# A nanobody against the CheW-like domain of CheA

The target is the CheW-like domain of chemotaxis protein CheA from Salmonella typhimurium.

Target sequence: ILDGMSVRVAGEVFILPLNAVMESLQPREEDLHPLAGGERVLEVRGEYLPLVELWKVFDVDGAKTEATQGIVVILQSAGRRYALLVDQLIGQHQVVVKNLESNYRKVPGISAATILGDGSVALIVDVSALQGLNRE

Starting nanobody (VHH), numbered sequentially along the chain: DVQLVESGGGLVQAGGSLRLSCAASGFTFSKNSMYWGRQAPGKGREWVSFIFRNGLIIAYASSVKGRFTISRDNAKNTLYLQMNNLKPEDTALYYCAKPDPGGYPYTFSWGQGTQVTVSS

Predicted starting complex, target first:
């Protein structure tokens, strides 16, 4: 059983392990700073965090691609923090983590899958793996 | 513009097999997760199986696990459901579905379905 925060990116639902979630906020344009190579960082109270855009990581169609129109979740794993961009927050859940398919370990950034009460499938995010996947 | 057209249903004896297909158009198939669902007479819709866009994450309802196999061919924009060891309780209208982005409430697009009838 996992306490998680469900988030939406276009037609997909992801679960973030709640123990990795530090806070959420709506980013402002002035807090987003581009780097050479097209990557961006988010400034939060004087600290610069890598911005991970979940729609880019999983090539999701129909997502909100403008960061200021979405929500950022600040995640921490292994002593490192980053900002994860999603379309919206759905809520907090206790979920039973099921091994629904033996091949899910071959999808970088996903640790498991579960079925929500409405019958939709939610993908449980591997928070430690996502930061390394934010490459164009 | 989304079109989902199911085929491959029919009448089959218990213990038999069928392979369903779903031809997709009007959206980028390879960028969408896909579902199979079914609706038996007098009952609500039931999710049967799920497959992630790249085919590597798959889920099944407990009632069909081990008997049904979902797959996809992204080059042909086609979703499949191989149904083995069919039982009379599998009798239903089977349909494929994709989730709709950004809807209020969260919704699915689905096809008209293909009838599967399993005789005892």
């Amino acid at each position: 059983i996992l306490d998680g925060m469900s988030v939406r990116v276009a037609g997909e639902v992801f679960i973030l392990p709640l123990n990795a979630v530090m806070e959420s906020l709506q980013p402002r344009e002035e807090d987003l700073h581009p780097l050479a190579g097209g990557e961006r960082v988010l400034e939060v109270r004087g600290e610069y965090l890598p911005l991970v855009e979940l729609w880019k990581v999983f090539d999701v169609d129909g997502a909100k691609t403008e960061a200021t129109q979405g929500i950022v979740v600040i995640l921490q794993s292994a002593g490192r923090r980053y900002a994860l961009l999603v379309d919206q927050l759905i809520g907090q859940h206790q979920v039973v983590v099921k091994n629904l398919e033996s091949n899910y370990r071959k999808v970088p950034g996903i640790s498991a899958a579960t079925i929500l009460g409405d019958g939709s499938v939610a993908l449980i995010v591997d928070v430690s793996a996502l930061q390394g996947l934010n490459r164009e | 513009d989304v079109q989902l057209v199911e085929s491959g249903g029919g009448l089959v004896q218990a213990g038999g097999s069928l392979r369903l297909s779903c031809a997709a158009s009007g959206f980028t198939f390879s960028k969408n997760s896909m579902y199979w669902g079914r609706q038996a007479p007098g009952k609500g819709r039931e999710w049967v199986s799920f497959i992630f866009r790249n085919g590597l994450i798959i889920a099944y309802a407990s009632s069909v696990k081990g008997r049904f196999t979902i797959s996809r061919d992204n080059a042909k924009n086609t979703l499949y459901l191989q149904m083995n060891n069919l039982k009379p309780e599998d009798t239903a209208l089977y349909y494929c579905a994709k989730p709709d982005p950004g809807g209020y409430p969260y919704t699915f697009s689905w096809g008209q379905g293909t009838q599967v009838t399993v005789s005892s």

All structures and binding outcomes here are computed predictions, not measurements.

## The CDR3 loop

The first step makes F108Q in the binder's CDR3. The starting design has no reliably modelled pose, so the phenylalanine has no known partners. The mutation is computed to be probably unfavorable. The pose remains uncertain, offering no explanation, and the starting design stays the current lead.

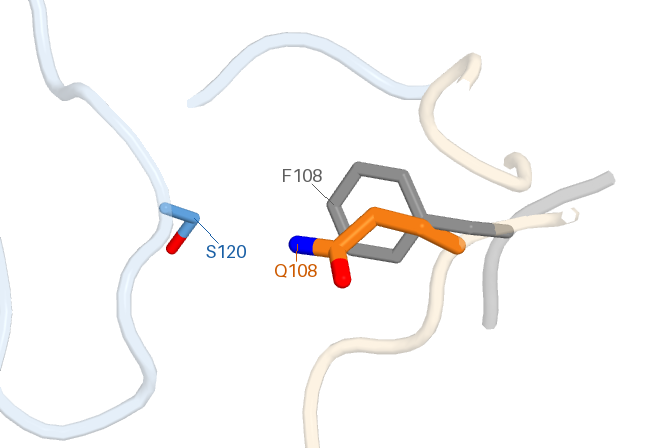
Close-up of F108Q near target S120, with the old side chain gray, the new one orange and target residues blue. Only one of the repeated predictions is pictured each time, with dashes for its possible hydrogen bonds; only those that persist from model to model count as bonds in the text.

Next, P99E replaces a CDR3 proline whose partners are likewise unknown. A loss is predicted, with some doubt. The glutamate variant cannot be placed reliably either, and it is set aside.

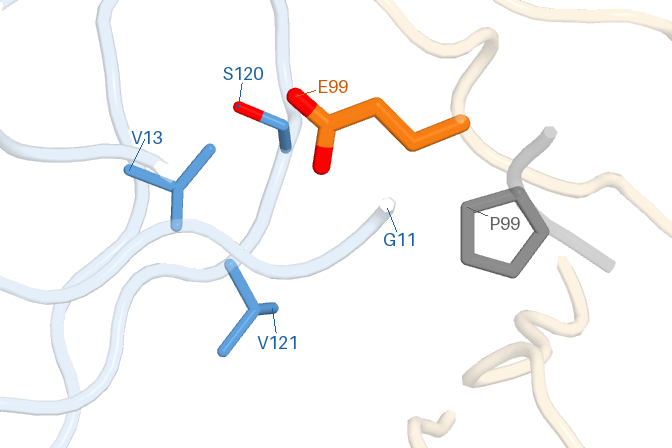
Close-up of P99E with target G11, V13, S120 and V121.

D100L and Y106R change two more CDR3 residues without assignable contacts. The result is a large predicted gain, and the pair enters the current lead. A defined pose appears, in which the backbone of binder L100 hydrogen bonds to target R8. Binder R106 lies against target V13 and S120, hydrogen bonding to S120 and to the backbones of G11 and V121. Arginine's reach and hydrogen bond donors plausibly suit this site despite the like charge of target R8 nearby, although this step cannot divide the credit.

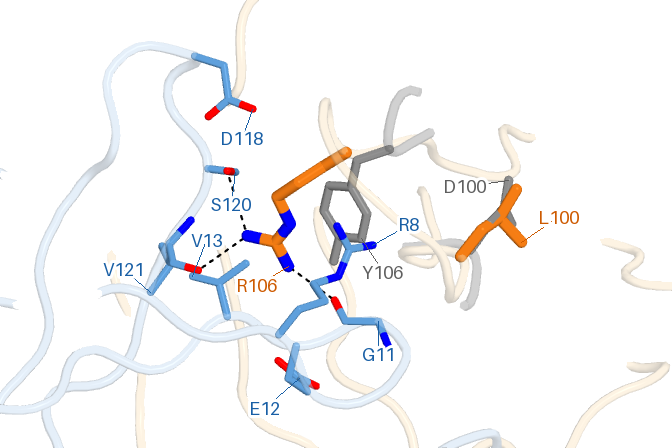
Close-up of Y106R and D100L with target residues including R8, G11, V13, S120 and V121.

## CDR1 and its neighboring loops

Y35E in CDR1 is combined with L100S. The tyrosine rests on target S120 and hydrogen bonds to the backbone of target V121, while the leucine's backbone bonds to target R8. The pair is computed to be strongly unfavorable and is dropped. No dependable pose survives. A shorter, charged glutamate may be unable to replace the ring and its hydroxyl, but the serine could also contribute.

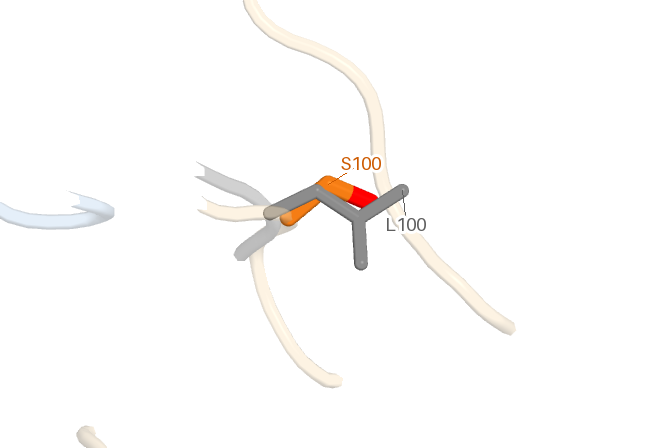
Close-up of L100S, with no target residue near enough to be drawn.

N32Y alters a CDR1 residue that grazes target E12 and D61, while L56V shortens a CDR2 residue lying on target V107. A large loss is predicted, so neither is kept. The valine still meets V107, and the tyrosine contacts target D61 and bonds to its backbone. Elsewhere, however, binder K31, I57 and G102 lose contacts with target D59, I110 and R8, respectively. Accommodating the larger ring may shift the whole binder.

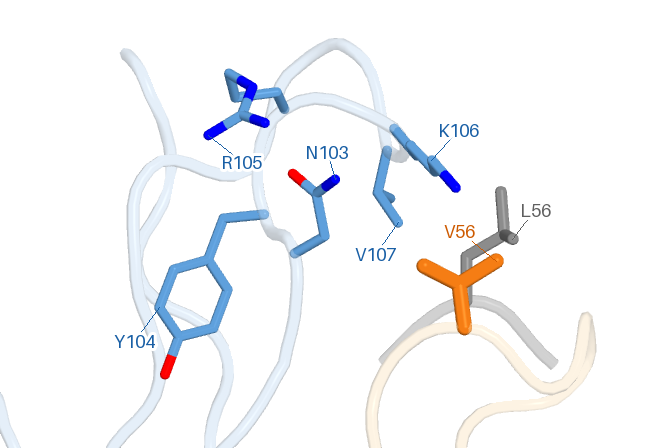
Close-up of L56V with target N103 through V107.

## CDR3 around target R8

P101A replaces a binder proline that sits against target A10. This is computed to be favorable and joins the current lead. Alanine touches the same residue, so the contacts do not explain the gain, though a less constrained backbone might help the loop settle.

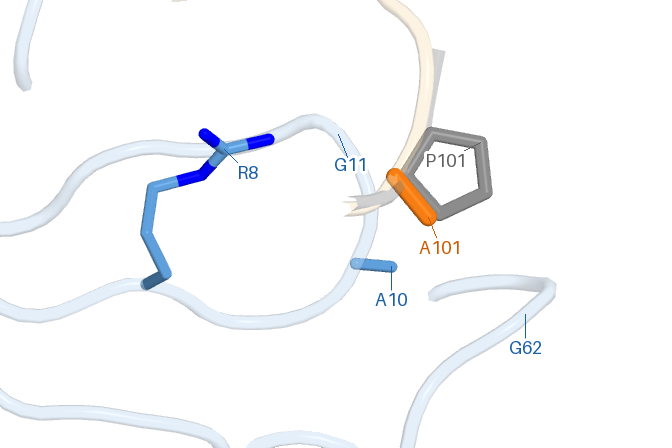
Close-up of P101A with target R8, A10, G11 and G62.

The next step pairs G103W with Y104M. Binder G103 hydrogen bonds through its backbone to target R8, and binder Y104 leans on target I90. The predicted loss is large, and the current lead stands. Methionine keeps the I90 contact, while tryptophan reaches target K64 and Q88 but gives up the R8 bond. CDR1 also loses contacts with target E12, D59 and D61, suggesting that added bulk displaces the binder.

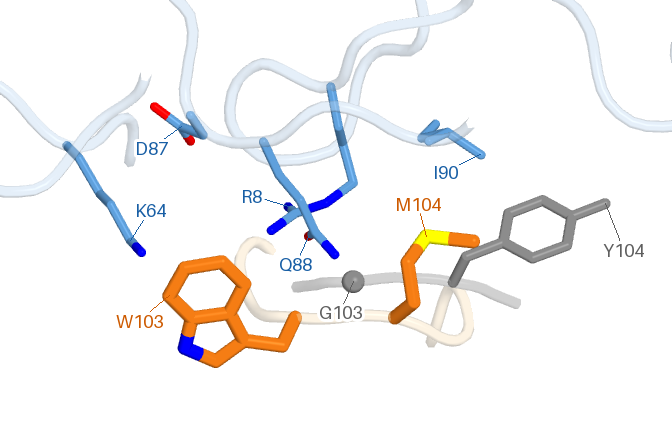
Close-up of G103W and Y104M with target R8, K64, D87, Q88 and I90.

L100D and G103P both alter binder residues whose backbones bond to target R8. Predicted binding is essentially unchanged, and the pair is not adopted. The aspartate only brushes target A10 and G11, and the proline target R8 and Q88. New contacts, including binder F50 on target L123, may compensate. Leucine at binder position 100 thus appears dispensable, at least in this combination.

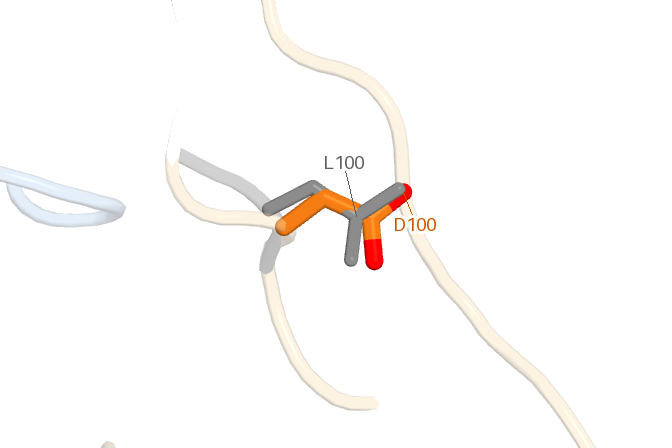
Close-up of L100D, with no target residue within drawing distance.

R106P removes the arginine that lies on target V13 and S120 and hydrogen bonds to target G11, S120 and V121. It is computed to be highly unfavorable, so arginine stays. Proline merely rests against target R8, and binder G103 loses its bond to that residue. The likely cause is that proline cannot donate hydrogen bonds, and it may also distort the loop.

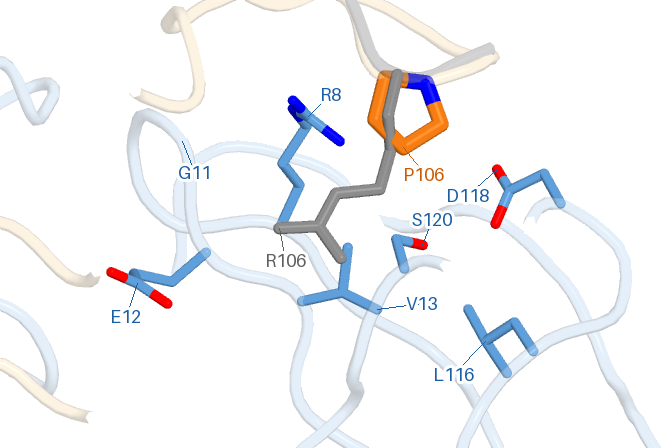
Close-up of R106P with target residues including R8, G11, V13 and S120.

## CDR2 and the nonpolar patch

Y35V is tried with I57W. Binder Y35 engages target S120 and V121, while binder I57 nestles among target Y104, V107, I110 and L123. The step brings a large predicted loss and is discarded. The binder no longer has a clear placement. Valine lacks the tyrosine's reach and hydroxyl, and tryptophan may overfill the nonpolar patch; either could be responsible.

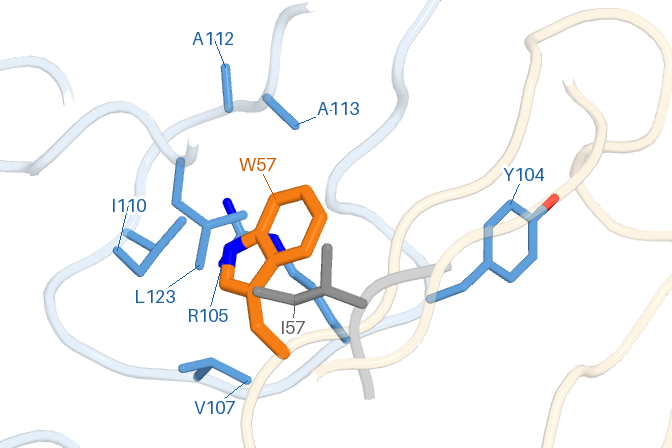
Close-up of I57W with target residues including Y104, V107, I110 and L123.

F52N and I57M change the binder phenylalanine that rests on target L123 and the isoleucine in that same patch. The combination is computed to be strongly unfavorable, leaving the current lead in place. Again the pose becomes uncertain. Polar asparagine probably covers a leucine poorly, and flexible methionine may fit less snugly than branched isoleucine, but their effects are not separated.

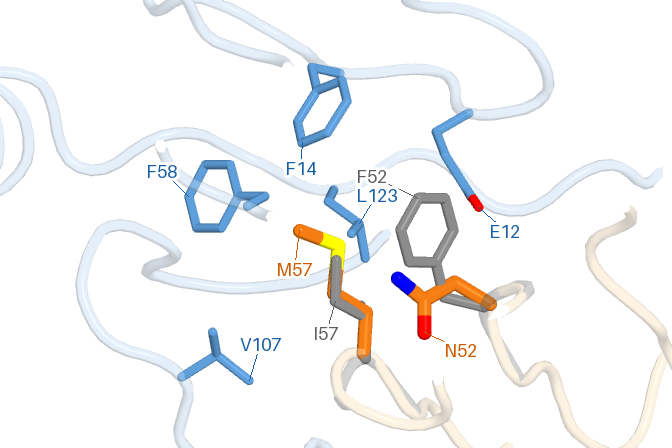
Close-up of I57M and F52N, the old binder laid onto the new pose, with target E12, F14, F58, V107 and L123.

R53S removes an arginine that hydrogen bonds to the backbone of target F58, while A101P returns proline in place of the alanine on target A10. A slight gain is predicted, and both pass into the current lead. Serine only skims F58, and proline keeps the A10 contact. Since alanine was earlier preferred at binder position 101, the serine is the likelier source of the gain, though the contacts do not show why.

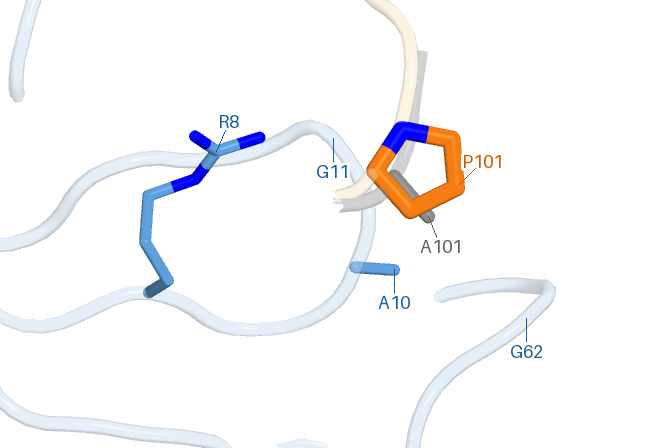
Close-up of A101P with target R8, A10, G11 and G62.

## The edge around target R105

L56N puts a polar side chain where binder leucine lies across target R105 and V107. The computed effect is neutral, and leucine is retained. Asparagine still touches R105 and adds a backbone-to-backbone hydrogen bond with it, perhaps offsetting the lost nonpolar contact.

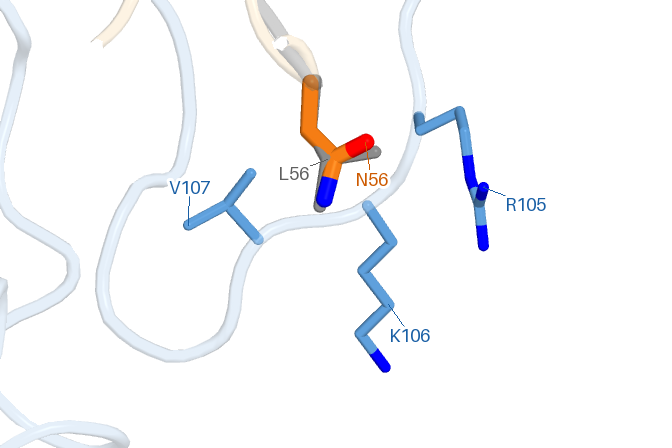
Close-up of L56N with target R105, K106 and V107.

F52G and L56G strip away two binder side chains, the first lying on target F58 and L123, the second on target R105 and V107. The outcome is a large predicted loss, and the pair is rejected. Binder G52 has no lasting contact, and G56 only grazes target N103, R105 and V107. Binder W47 also loses its bond to target D118. New backbone bonds from binder N54 and G55 apparently cannot replace the missing nonpolar packing.

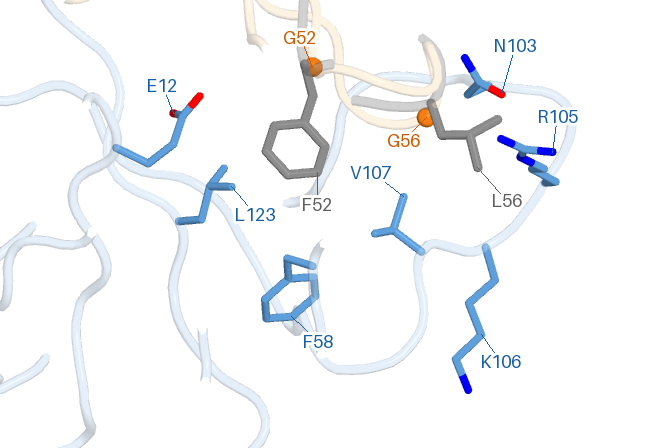
Close-up of L56G and F52G with target residues including F58, R105, V107 and L123.

L56N returns alongside I58T, replacing the leucine on target R105 and V107 and an isoleucine on target E101. This is computed to be probably unfavorable and is not kept. Threonine's backbone bonds to target N103, but the asparagine now makes only glancing contact, and binder W47 loses its bond to target D118. Because L56N alone is neutral, I58T or its interplay with L56N is the likely cause.

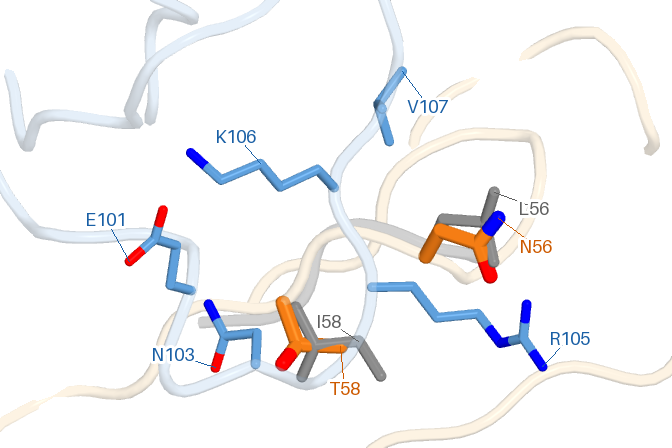
Close-up of L56N and I58T with target E101, N103, R105, K106 and V107.

L56G is then paired with I57L. The old leucine touches target R105 and V107, and the isoleucine target L100, V107, I110 and L123. Neither gain nor loss is predicted, so the current lead holds. Glycine makes little contact, but binder L57 keeps all the isoleucine's partners. A branched aliphatic side chain of the same size seems to serve this patch.

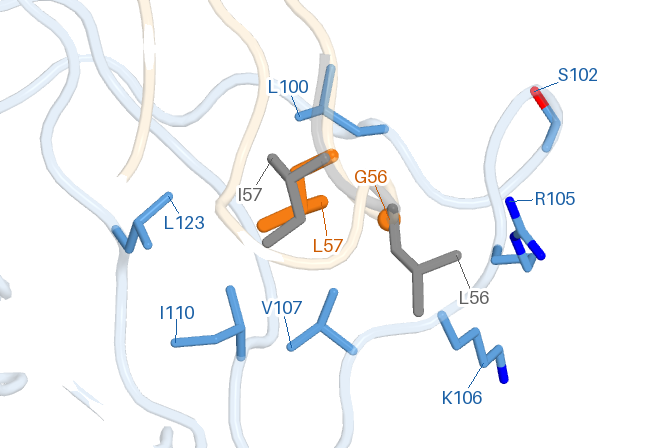
Close-up of I57L and L56G with target residues including L100, R105, V107, I110 and L123.

## The sites at target S120 and V107

R106G deletes the binder side chain that sits near target R8, covers target V13 and S120, and bonds to target G11, S120 and V121. A loss is predicted, and arginine is kept. Glycine's backbone bonds to target D118 and S120, but binder L100 and G102 lose their bonds to target R8. Together with R106P, this suggests that arginine both anchors and organizes CDR3, outweighing any charge repulsion.

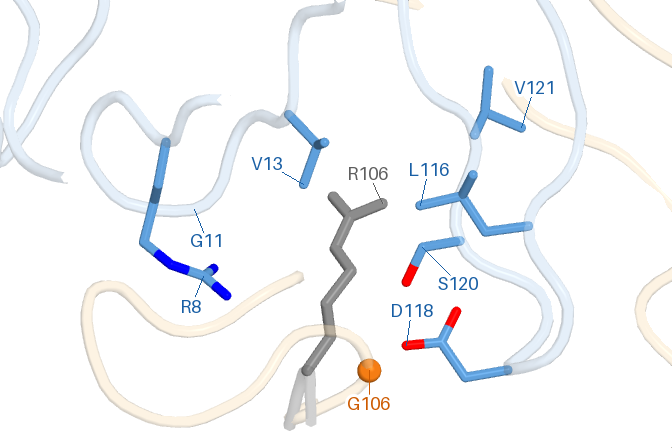
Close-up of R106G with target residues including R8, G11, D118, S120 and V121.

L56G alone removes the leucine from target R105 and V107. It is computed to be about neutral and is not carried forward. Glycine bonds backbone to backbone with R105, and binder K65 gains a salt bridge to target E101, possibly balancing the lost bond between binder W47 and target D118. This tolerance points to F52G as the main liability in the earlier double glycine variant.

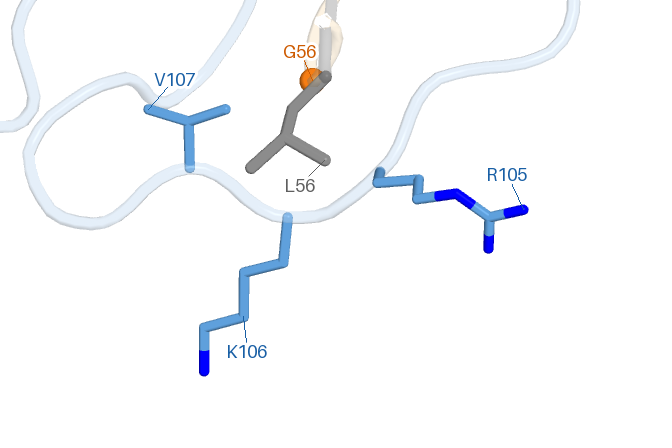
Close-up of L56G with target R105, K106 and V107.

## The assembled interface

The best design carries R53S, D100L and Y106R. It shows a large predicted gain over the start and has a confidently modelled interface.

Final sequence: DVQLVESGGGLVQAGGSLRLSCAASGFTFSKNSMYWGRQAPGKGREWVSFIFSNGLIIAYASSVKGRFTISRDNAKNTLYLQMNNLKPEDTALYYCAKPLPGGYPRTFSWGQGTQVTVSS

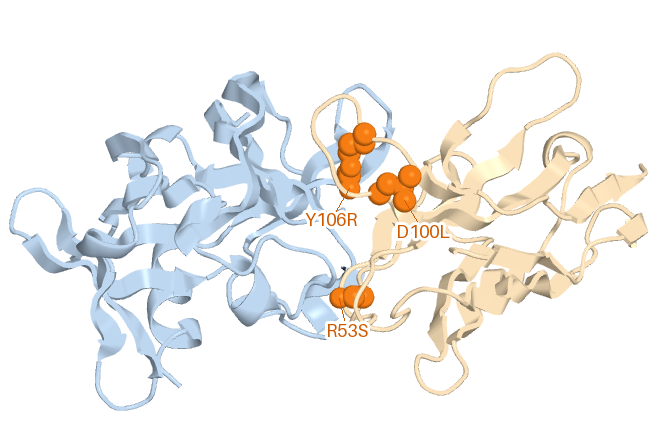
The whole final complex, with the target pale blue, the binder pale orange and side chains that differ from the start as orange spheres.

The predictions favor arginine at binder position 106, where it reaches target S120 and the backbones of target G11 and V121. Nearby, the backbones of binder residues 100, 102 and 103 engage target R8. Binder Y35 also meets target S120 and V121 and seems worth keeping, although it is only changed in pairs. Binder K31 and S33 supply polar contacts to target D59 and E12 but are untested.

In CDR2, the predictions favor nonpolar cover: phenylalanine at binder position 52 against target F58 and L123, and isoleucine or leucine at 57 against target L100, V107, I110 and L123. Binder position 56 accepts leucine, asparagine or glycine, and a small serine suffices at 53.

They disfavor proline or glycine at binder position 106, as well as combinations that remove the rings at 35 or 52 or introduce bulky aromatics at 32, 57 or 103.